Interviewer: The target is the hydrid cluster protein-associated redox disulfide domain protein from Oscillospiraceae.

Target sequence: MDFKVTEDTIIGDIMDADETTAEYFLEMGMHCLFCPSSRGETVAQACEVHGVDPKELIAKLNAHFAG

Starting nanobody, numbered sequentially: EVQLQASGGGLVQAGGSLRLSCAASGRLSDFLFVAWFRQAPGKEREFVTAIVMRNDVTSYTDSVKGRFTISRDNAKNTVYLEMNSLKPEDTAVYYCATLPRSSRRRGGLLMDNLYWGQGTQVTVSS

This is the structural model for those sequences.
Amino acid sequence: MDFKVTEDTIIGDIMDADETTAEYFLEMGMHCLFCPSSRGETVAQACEVHGVDPKELIAKLNAHFAG
Amino acid sequence: EVQLQASGGGLVQAGGSLRLSCAASGRLSDFLFVAWFRQAPGKEREFVTAIVMRNDVTSYTDSVKGRFTISRDNAKNTVYLEMNSLKPEDTAVYYCATLPRSSRRRGGLLMDNLYWGQGTQVTVSS
Repeated sequence: MDFKVTEDTIIGDIMDADETTAEYFLEMGMHCLFCPSSRGETVAQACEVHGVDPKELIAKLNAHFAG
Repeated sequence: EVQLQASGGGLVQAGGSLRLSCAASGRLSDFLFVAWFRQAPGKEREFVTAIVMRNDVTSYTDSVKGRFTISRDNAKNTVYLEMNSLKPEDTAVYYCATLPRSSRRRGGLLMDNLYWGQGTQVTVSS
């Protein structure tokens, strides 16, 4: 899979690429992914709301898509 | 196939405690996470808590932090929700849900792609 995640990547696009990434969001305490309105947020926006470092989440997600 | 059975609901007075169980048809290690949701009359189904099966990291919605504890028993393939200091606002049908590691669904809303157990009613009287 050649999907790449950045701070500007839309949550909905990540879920559409692979919904099993949901566990990484939950590890960070980001349960907003269960709300339809969060699908339009960027990684940076969602992380800011939850006080999460986007670099850590992005690293987990990109490691997942590389593997 | 994934099958979940939530149980343990009932009528309890405010300040009381109740433990819900979510029994799975397969090994808990085959799931990415197990989550509890609840739906009060006239409201949308809302997230309560989840446990990530890989590393037991837990998360809670703000209104239940300090009162609710999610845990698991791998030998029984069961996830528990221990609810303490219950309030009338906790009255709802409680559901457990999961996403298996083997999930290949793409697109749609995540909540629609989860595997849901039957709900169990929790009623907290004042």

Designer: All structures and binding changes here are computed predictions, not laboratory measurements.

Interviewer: The first trial makes three swaps in the binder's CDR3 loop: S to G at position 103, L to F at 110 and N to Y at 113. S103 and N113 hydrogen-bond to target E19, while L110 rests on target L33 and F34. What would you expect?

Designer: Weaker predicted binding, so the starting design remains the baseline. F110 additionally reaches target M15, E19 and A22, but both hydrogen bonds disappear. That may be the cost, though no single swap can be blamed.

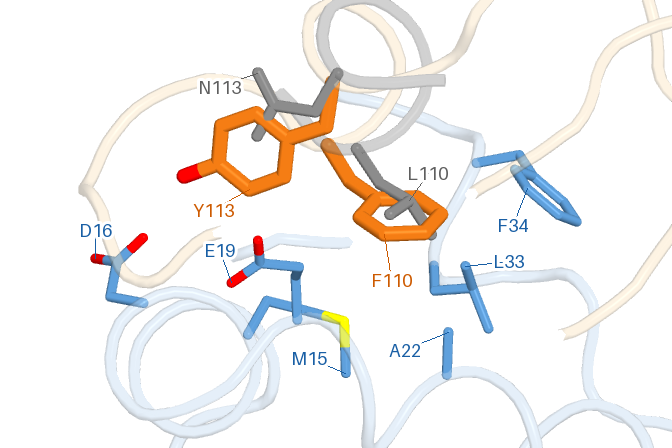
The swaps at 110 and 113 near target M15, E19, L33 and F34, with old side chains gray, new ones orange and target residues blue. Here and below, any dashes link polar atoms that lie close in one sampled model; the discussion ignores those that don't recur across predictions.

Interviewer: Consider N to H at position 113, the asparagine bonded to target E19. Does it raise, lower or preserve binding?

Designer: It raises predicted binding and becomes the baseline. Histidine keeps the hydrogen bond, while binder R101 gains a salt bridge to target E23 and binder G107 a backbone bond to target D16. The ring may settle the loop while still donating to the carboxylate.

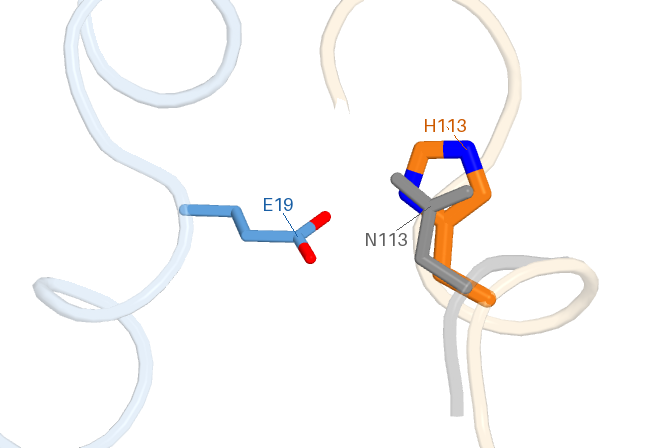
N to H at position 113, beside target E19.

Interviewer: Would you expect L to F at position 110 alone, replacing the leucine against target L33 and F34, to destabilise the complex?

Designer: No, predicted stability stays about the same, and the baseline stands. Phenylalanine keeps those neighbours and adds target M15 and A22. This hydrophobic patch seems to accept the ring without rewarding it.

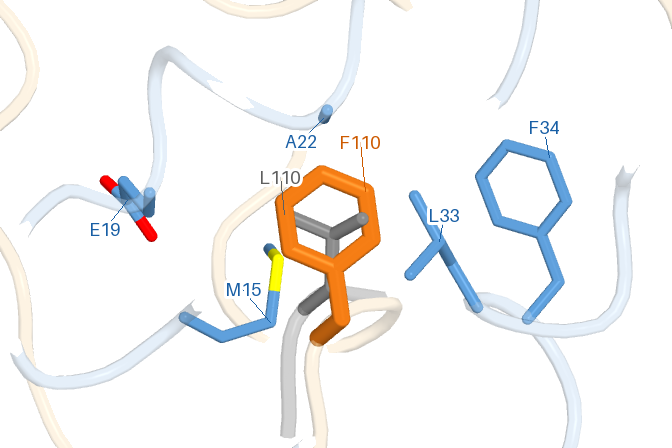
L to F at position 110, among target M15, A22, L33 and F34.

Interviewer: Could V to R at position 57, where CDR2 leans on target E27, give a tighter hold?

Designer: No, the modelled hold is similar, so valine stays. Arginine lies against E27 without forming the salt bridge its charge might suggest, and binder R106 and G107 lose their bonds to target D16.

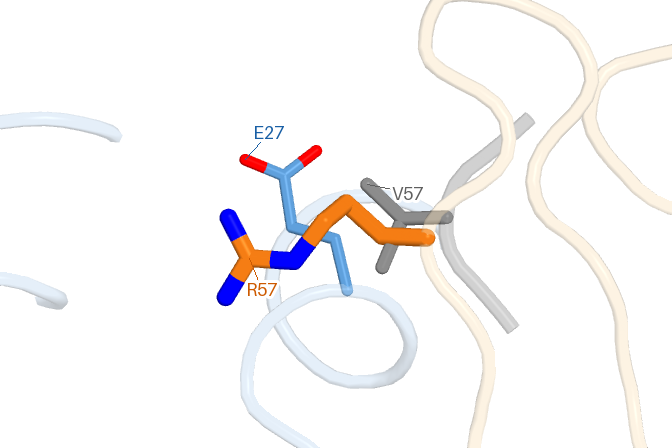
V to R at position 57, beside target E27.

Interviewer: Binder L32, in CDR1, sits against target T20 and E23. Claim: L to A at position 32 beats the baseline. Agree or disagree?

Designer: Agree, it is predicted to bind better, and we carry it forward. Alanine only grazes those residues, but binder F47, V52 and R54 gain contact with target L26, E23 and Y24, respectively. Removing bulk from a polar spot may let the rest sit closer.

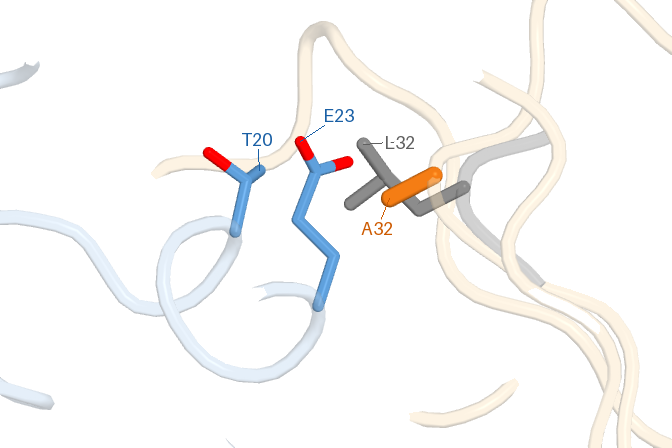
L to A at position 32, near target T20 and E23.

Interviewer: Next door, binder F33 lies on target L26 and F34. If we swap F to S at position 33, does the binder hold on differently?

Designer: Yes, its predicted hold is far weaker, so F33 stays. Serine scarcely reaches L26 and loses F34. A small polar group probably leaves a gap where the ring covers hydrophobic surface.

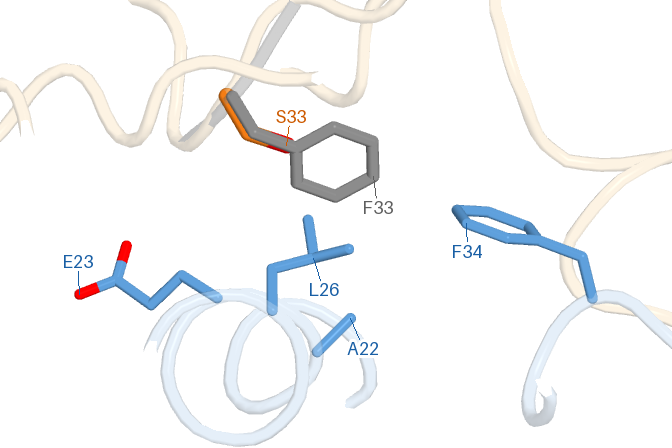
F to S at position 33, near target L26 and F34.

Interviewer: What would you expect from S to F at position 59, a CDR2 serine that just brushes target L26 and G29?

Designer: Expect weaker binding, leaving the baseline unchanged. The ring does settle against target G29 and H31, so lack of contact doesn't explain it. Perhaps this edge suits a small polar residue.

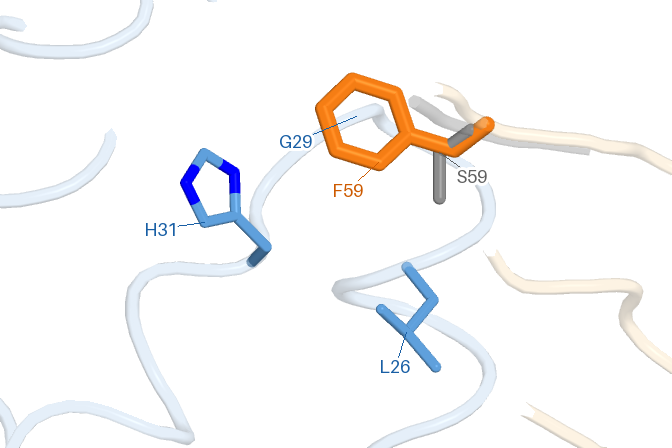
S to F at position 59, near target L26, G29 and H31.

Interviewer: Consider H to Y at position 113, replacing the histidine bonded to target E19. Which way does binding go?

Designer: Down, in the prediction, so histidine stays. Tyrosine touches E19 without hydrogen-bonding to it. Asparagine and histidine both make that bond, suggesting that a well-placed donor matters more than a ring alone.

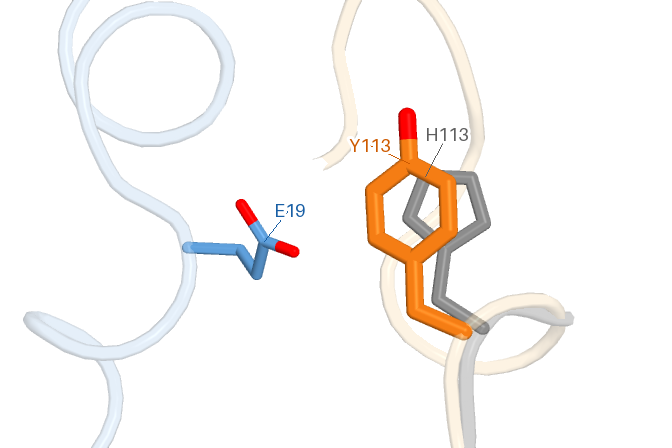
H to Y at position 113, beside target E19.

Interviewer: Binder V52, in CDR2, contacts target E23 and E27. Would V to I at position 52 destabilise the complex?

Designer: No, stability is predicted to be much the same, and we keep valine. Isoleucine adds target L26, but binder A50 loses it, so the extra carbon may simply redistribute the packing.

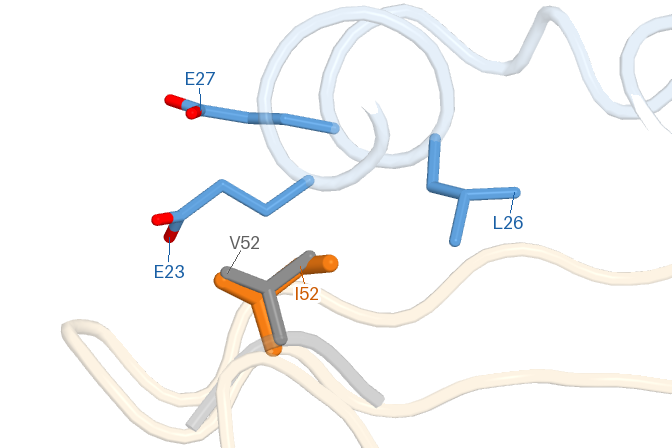
V to I at position 52, against target E23, L26 and E27.

Interviewer: Could L to E at position 114, where CDR3 meets target F34, tighten the hold?

Designer: No, the computed hold is much looser, and leucine stays. Glutamate finds no lasting partner, the binder shifts on the target, and binder S103 loses its bond to target E19. A negative charge is probably unwelcome beside an aromatic ring on an already acidic surface.

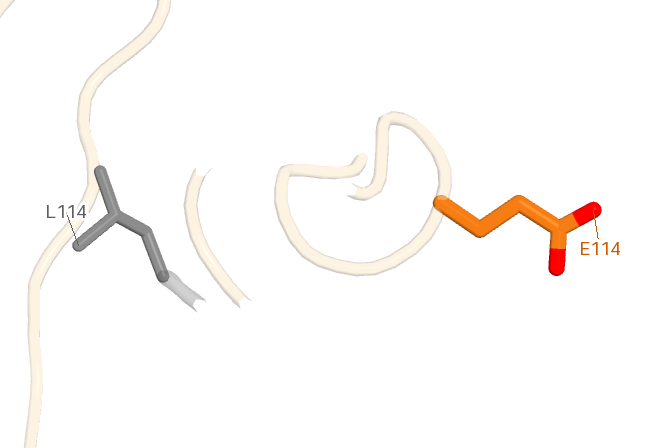
L to E at position 114, with the old binder laid onto the new pose and no target residue close enough to draw.

Interviewer: Claim: L to Y at position 110, again replacing the leucine on target L33 and F34, improves on the baseline. Agree?

Designer: Disagree; it is predicted to bind worse and is dropped. Tyrosine touches target M15 and L33 but loses F34. Since phenylalanine is tolerated here, the hydroxyl probably fits this greasy patch poorly.

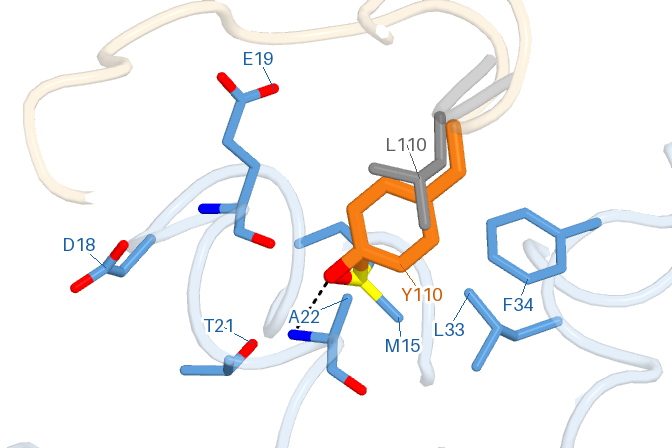
L to Y at position 110, near target M15, L33 and F34.

Interviewer: Suppose we swap A to L at position 32, P to S at 100 and H to F at 113. A32 grazes target T20 and E23, P100 grazes T20, and H113 bonds to target E19. Does the hold change?

Designer: Yes, the modelled hold weakens greatly, and the baseline stands. S100 still only skims T20, and F113 cannot donate to E19. L32 presses on T20 and E23 again, and the contacts gained with alanine vanish. Both losses echo earlier trials, but their shares can't be separated.

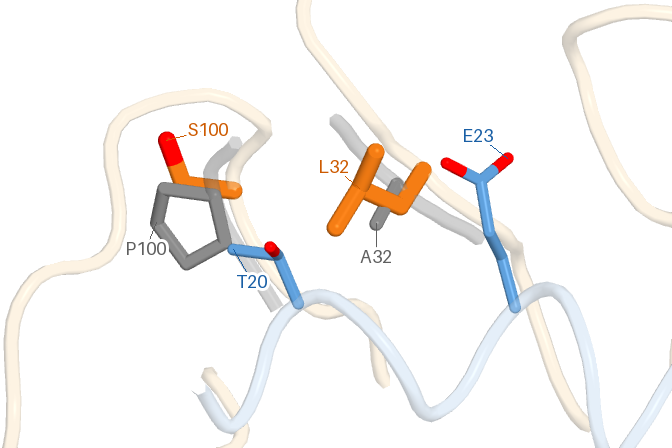
A to L at position 32 and P to S at 100, near target T20 and E23.

Interviewer: What would you expect from D to G at position 56, V to R at 57 and L to F at 110? D56, in CDR2, has no stable target contact, V57 touches target E27, and L110 touches target L33 and F34.

Designer: Expect stronger binding; all three enter the baseline. G56 stays out of contact, R57 rests on E27, and F110 spreads over target M15, E19, A22, L33 and F34. The latter two swaps were each neutral on an earlier baseline. Removing an aspartate facing an acidic target might help, but that swap isn't isolated, so credit goes to the combination.

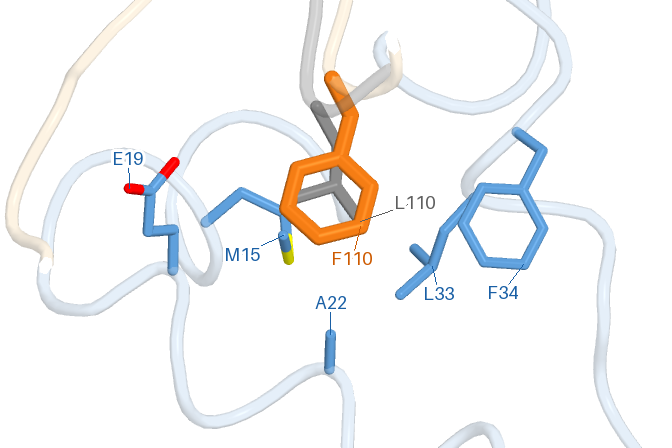
L to F at position 110, among target M15, E19, A22, L33 and F34.

Interviewer: Consider P to G at position 100, S to G at 103 and H to Y at 113. P100 skims target T20, and the other two hydrogen-bond to target E19. Is binding raised, lowered or preserved?

Designer: Sharply lowered, by prediction, so none is kept. Neither glycine holds a contact, Y113 bonds to target D16 instead, and binder R101 loses its salt bridge to target E23. Lost E19 bonds and a floppier loop could both contribute.

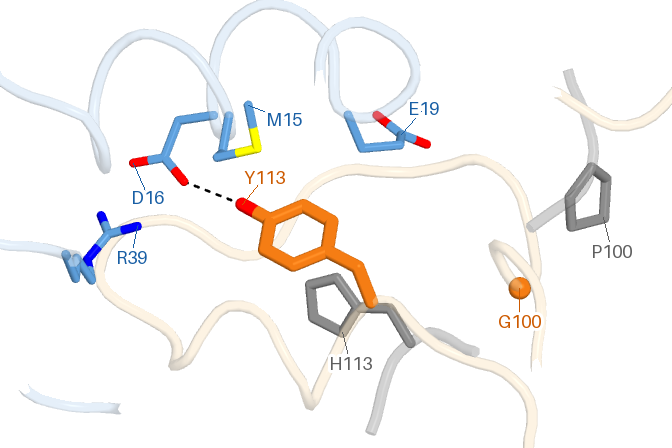
H to Y at position 113 and P to G at 100, with target M15, D16, E19 and R39.

Interviewer: Binder R54 forms salt bridges with target E23 and E27, while binder S103 and the R105 backbone bond to target E19. Would R to S at position 54, S to T at 103 and R to V at 105 destabilise the complex?

Designer: Yes, severely in the model, and the baseline stays. S54 manages a hydrogen bond to E23, but both salt bridges go, and T103 and V105 hardly touch the target. Removing two positive charges plausibly hurts, though the three effects are entangled.

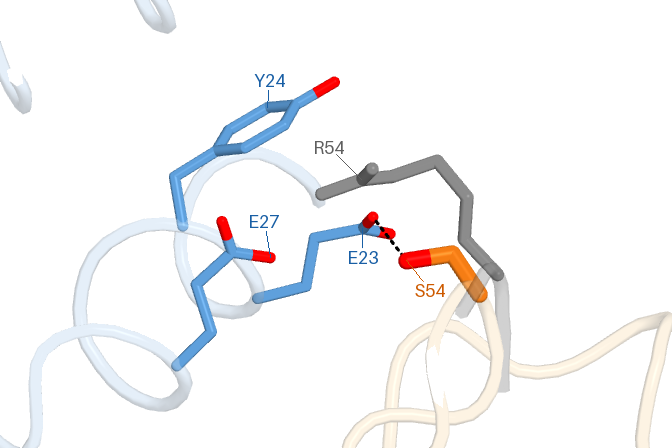
R to S at position 54, near target E23, Y24 and E27.

Interviewer: Could S to L at position 103 alone, replacing the serine bonded to target E19, give a tighter hold?

Designer: No, a far looser one is predicted, so serine stays. Leucine has no hydroxyl to donate and only brushes target E19 and T20. Glycine and threonine also lose the bond in the combined trials, suggesting that both serine's hydroxyl and its compact shape matter.

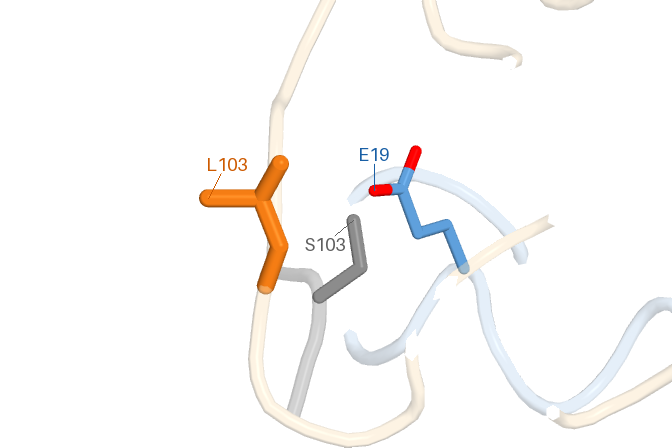
S to L at position 103, beside target E19.

Interviewer: Binder N55, in CDR2, hydrogen-bonds to target E27. Claim: N to F at position 55 makes a better binder. Agree?

Designer: Disagree; predicted binding is worse, and asparagine stays. The ring lies on target Y24 and E27, but the hydrogen bond goes, as do binder R54's Y24 contact and E27 salt bridge. It probably crowds out its neighbour.

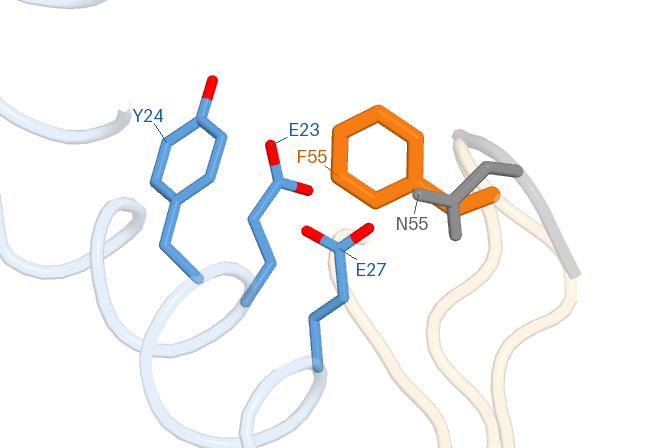
N to F at position 55, near target E23, Y24 and E27.

Interviewer: Which design is best overall?

Designer: The one carrying A32, G56, R57, F110 and H113. It has a confidently modelled interface and is predicted to bind far better than the start.

Its sequence: EVQLQASGGGLVQAGGSLRLSCAASGRLSDFAFVAWFRQAPGKEREFVTAIVMRNGRTSYTDSVKGRFTISRDNAKNTVYLEMNSLKPEDTAVYYCATLPRSSRRRGGLFMDHLYWGQGTQVTVSS

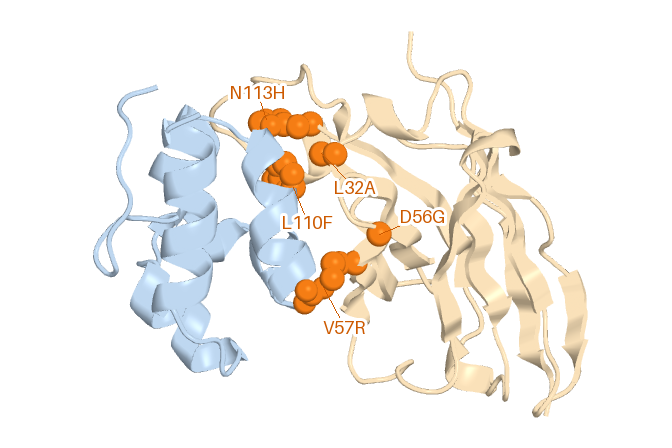
The final complex, with the target pale blue, the binder pale orange and side chains that differ from the start as orange spheres.

Interviewer: What does this target want from a binder?

Designer: The predictions favor hydrophobic cover for target L26, L33 and F34, supplied by binder F33, framework F37 and F47, and leucine or phenylalanine at 110. For the target's acidic residues, they favor precisely placed donors and positive charges: binder S103 and H113 for E19, R54 and R101 for E23, and R54 and N55 for E27.

They also favor a small residue at binder position 32, serine at 59, which ends up bonding to target H31 and the L26 backbone, and leucine over glutamate at 114. They disfavor shrinking F33 to serine, adding a hydroxyl to the ring at 110, and trading hydrogen bonds to the target's glutamates for bulk, even when the larger side chain touches more surface.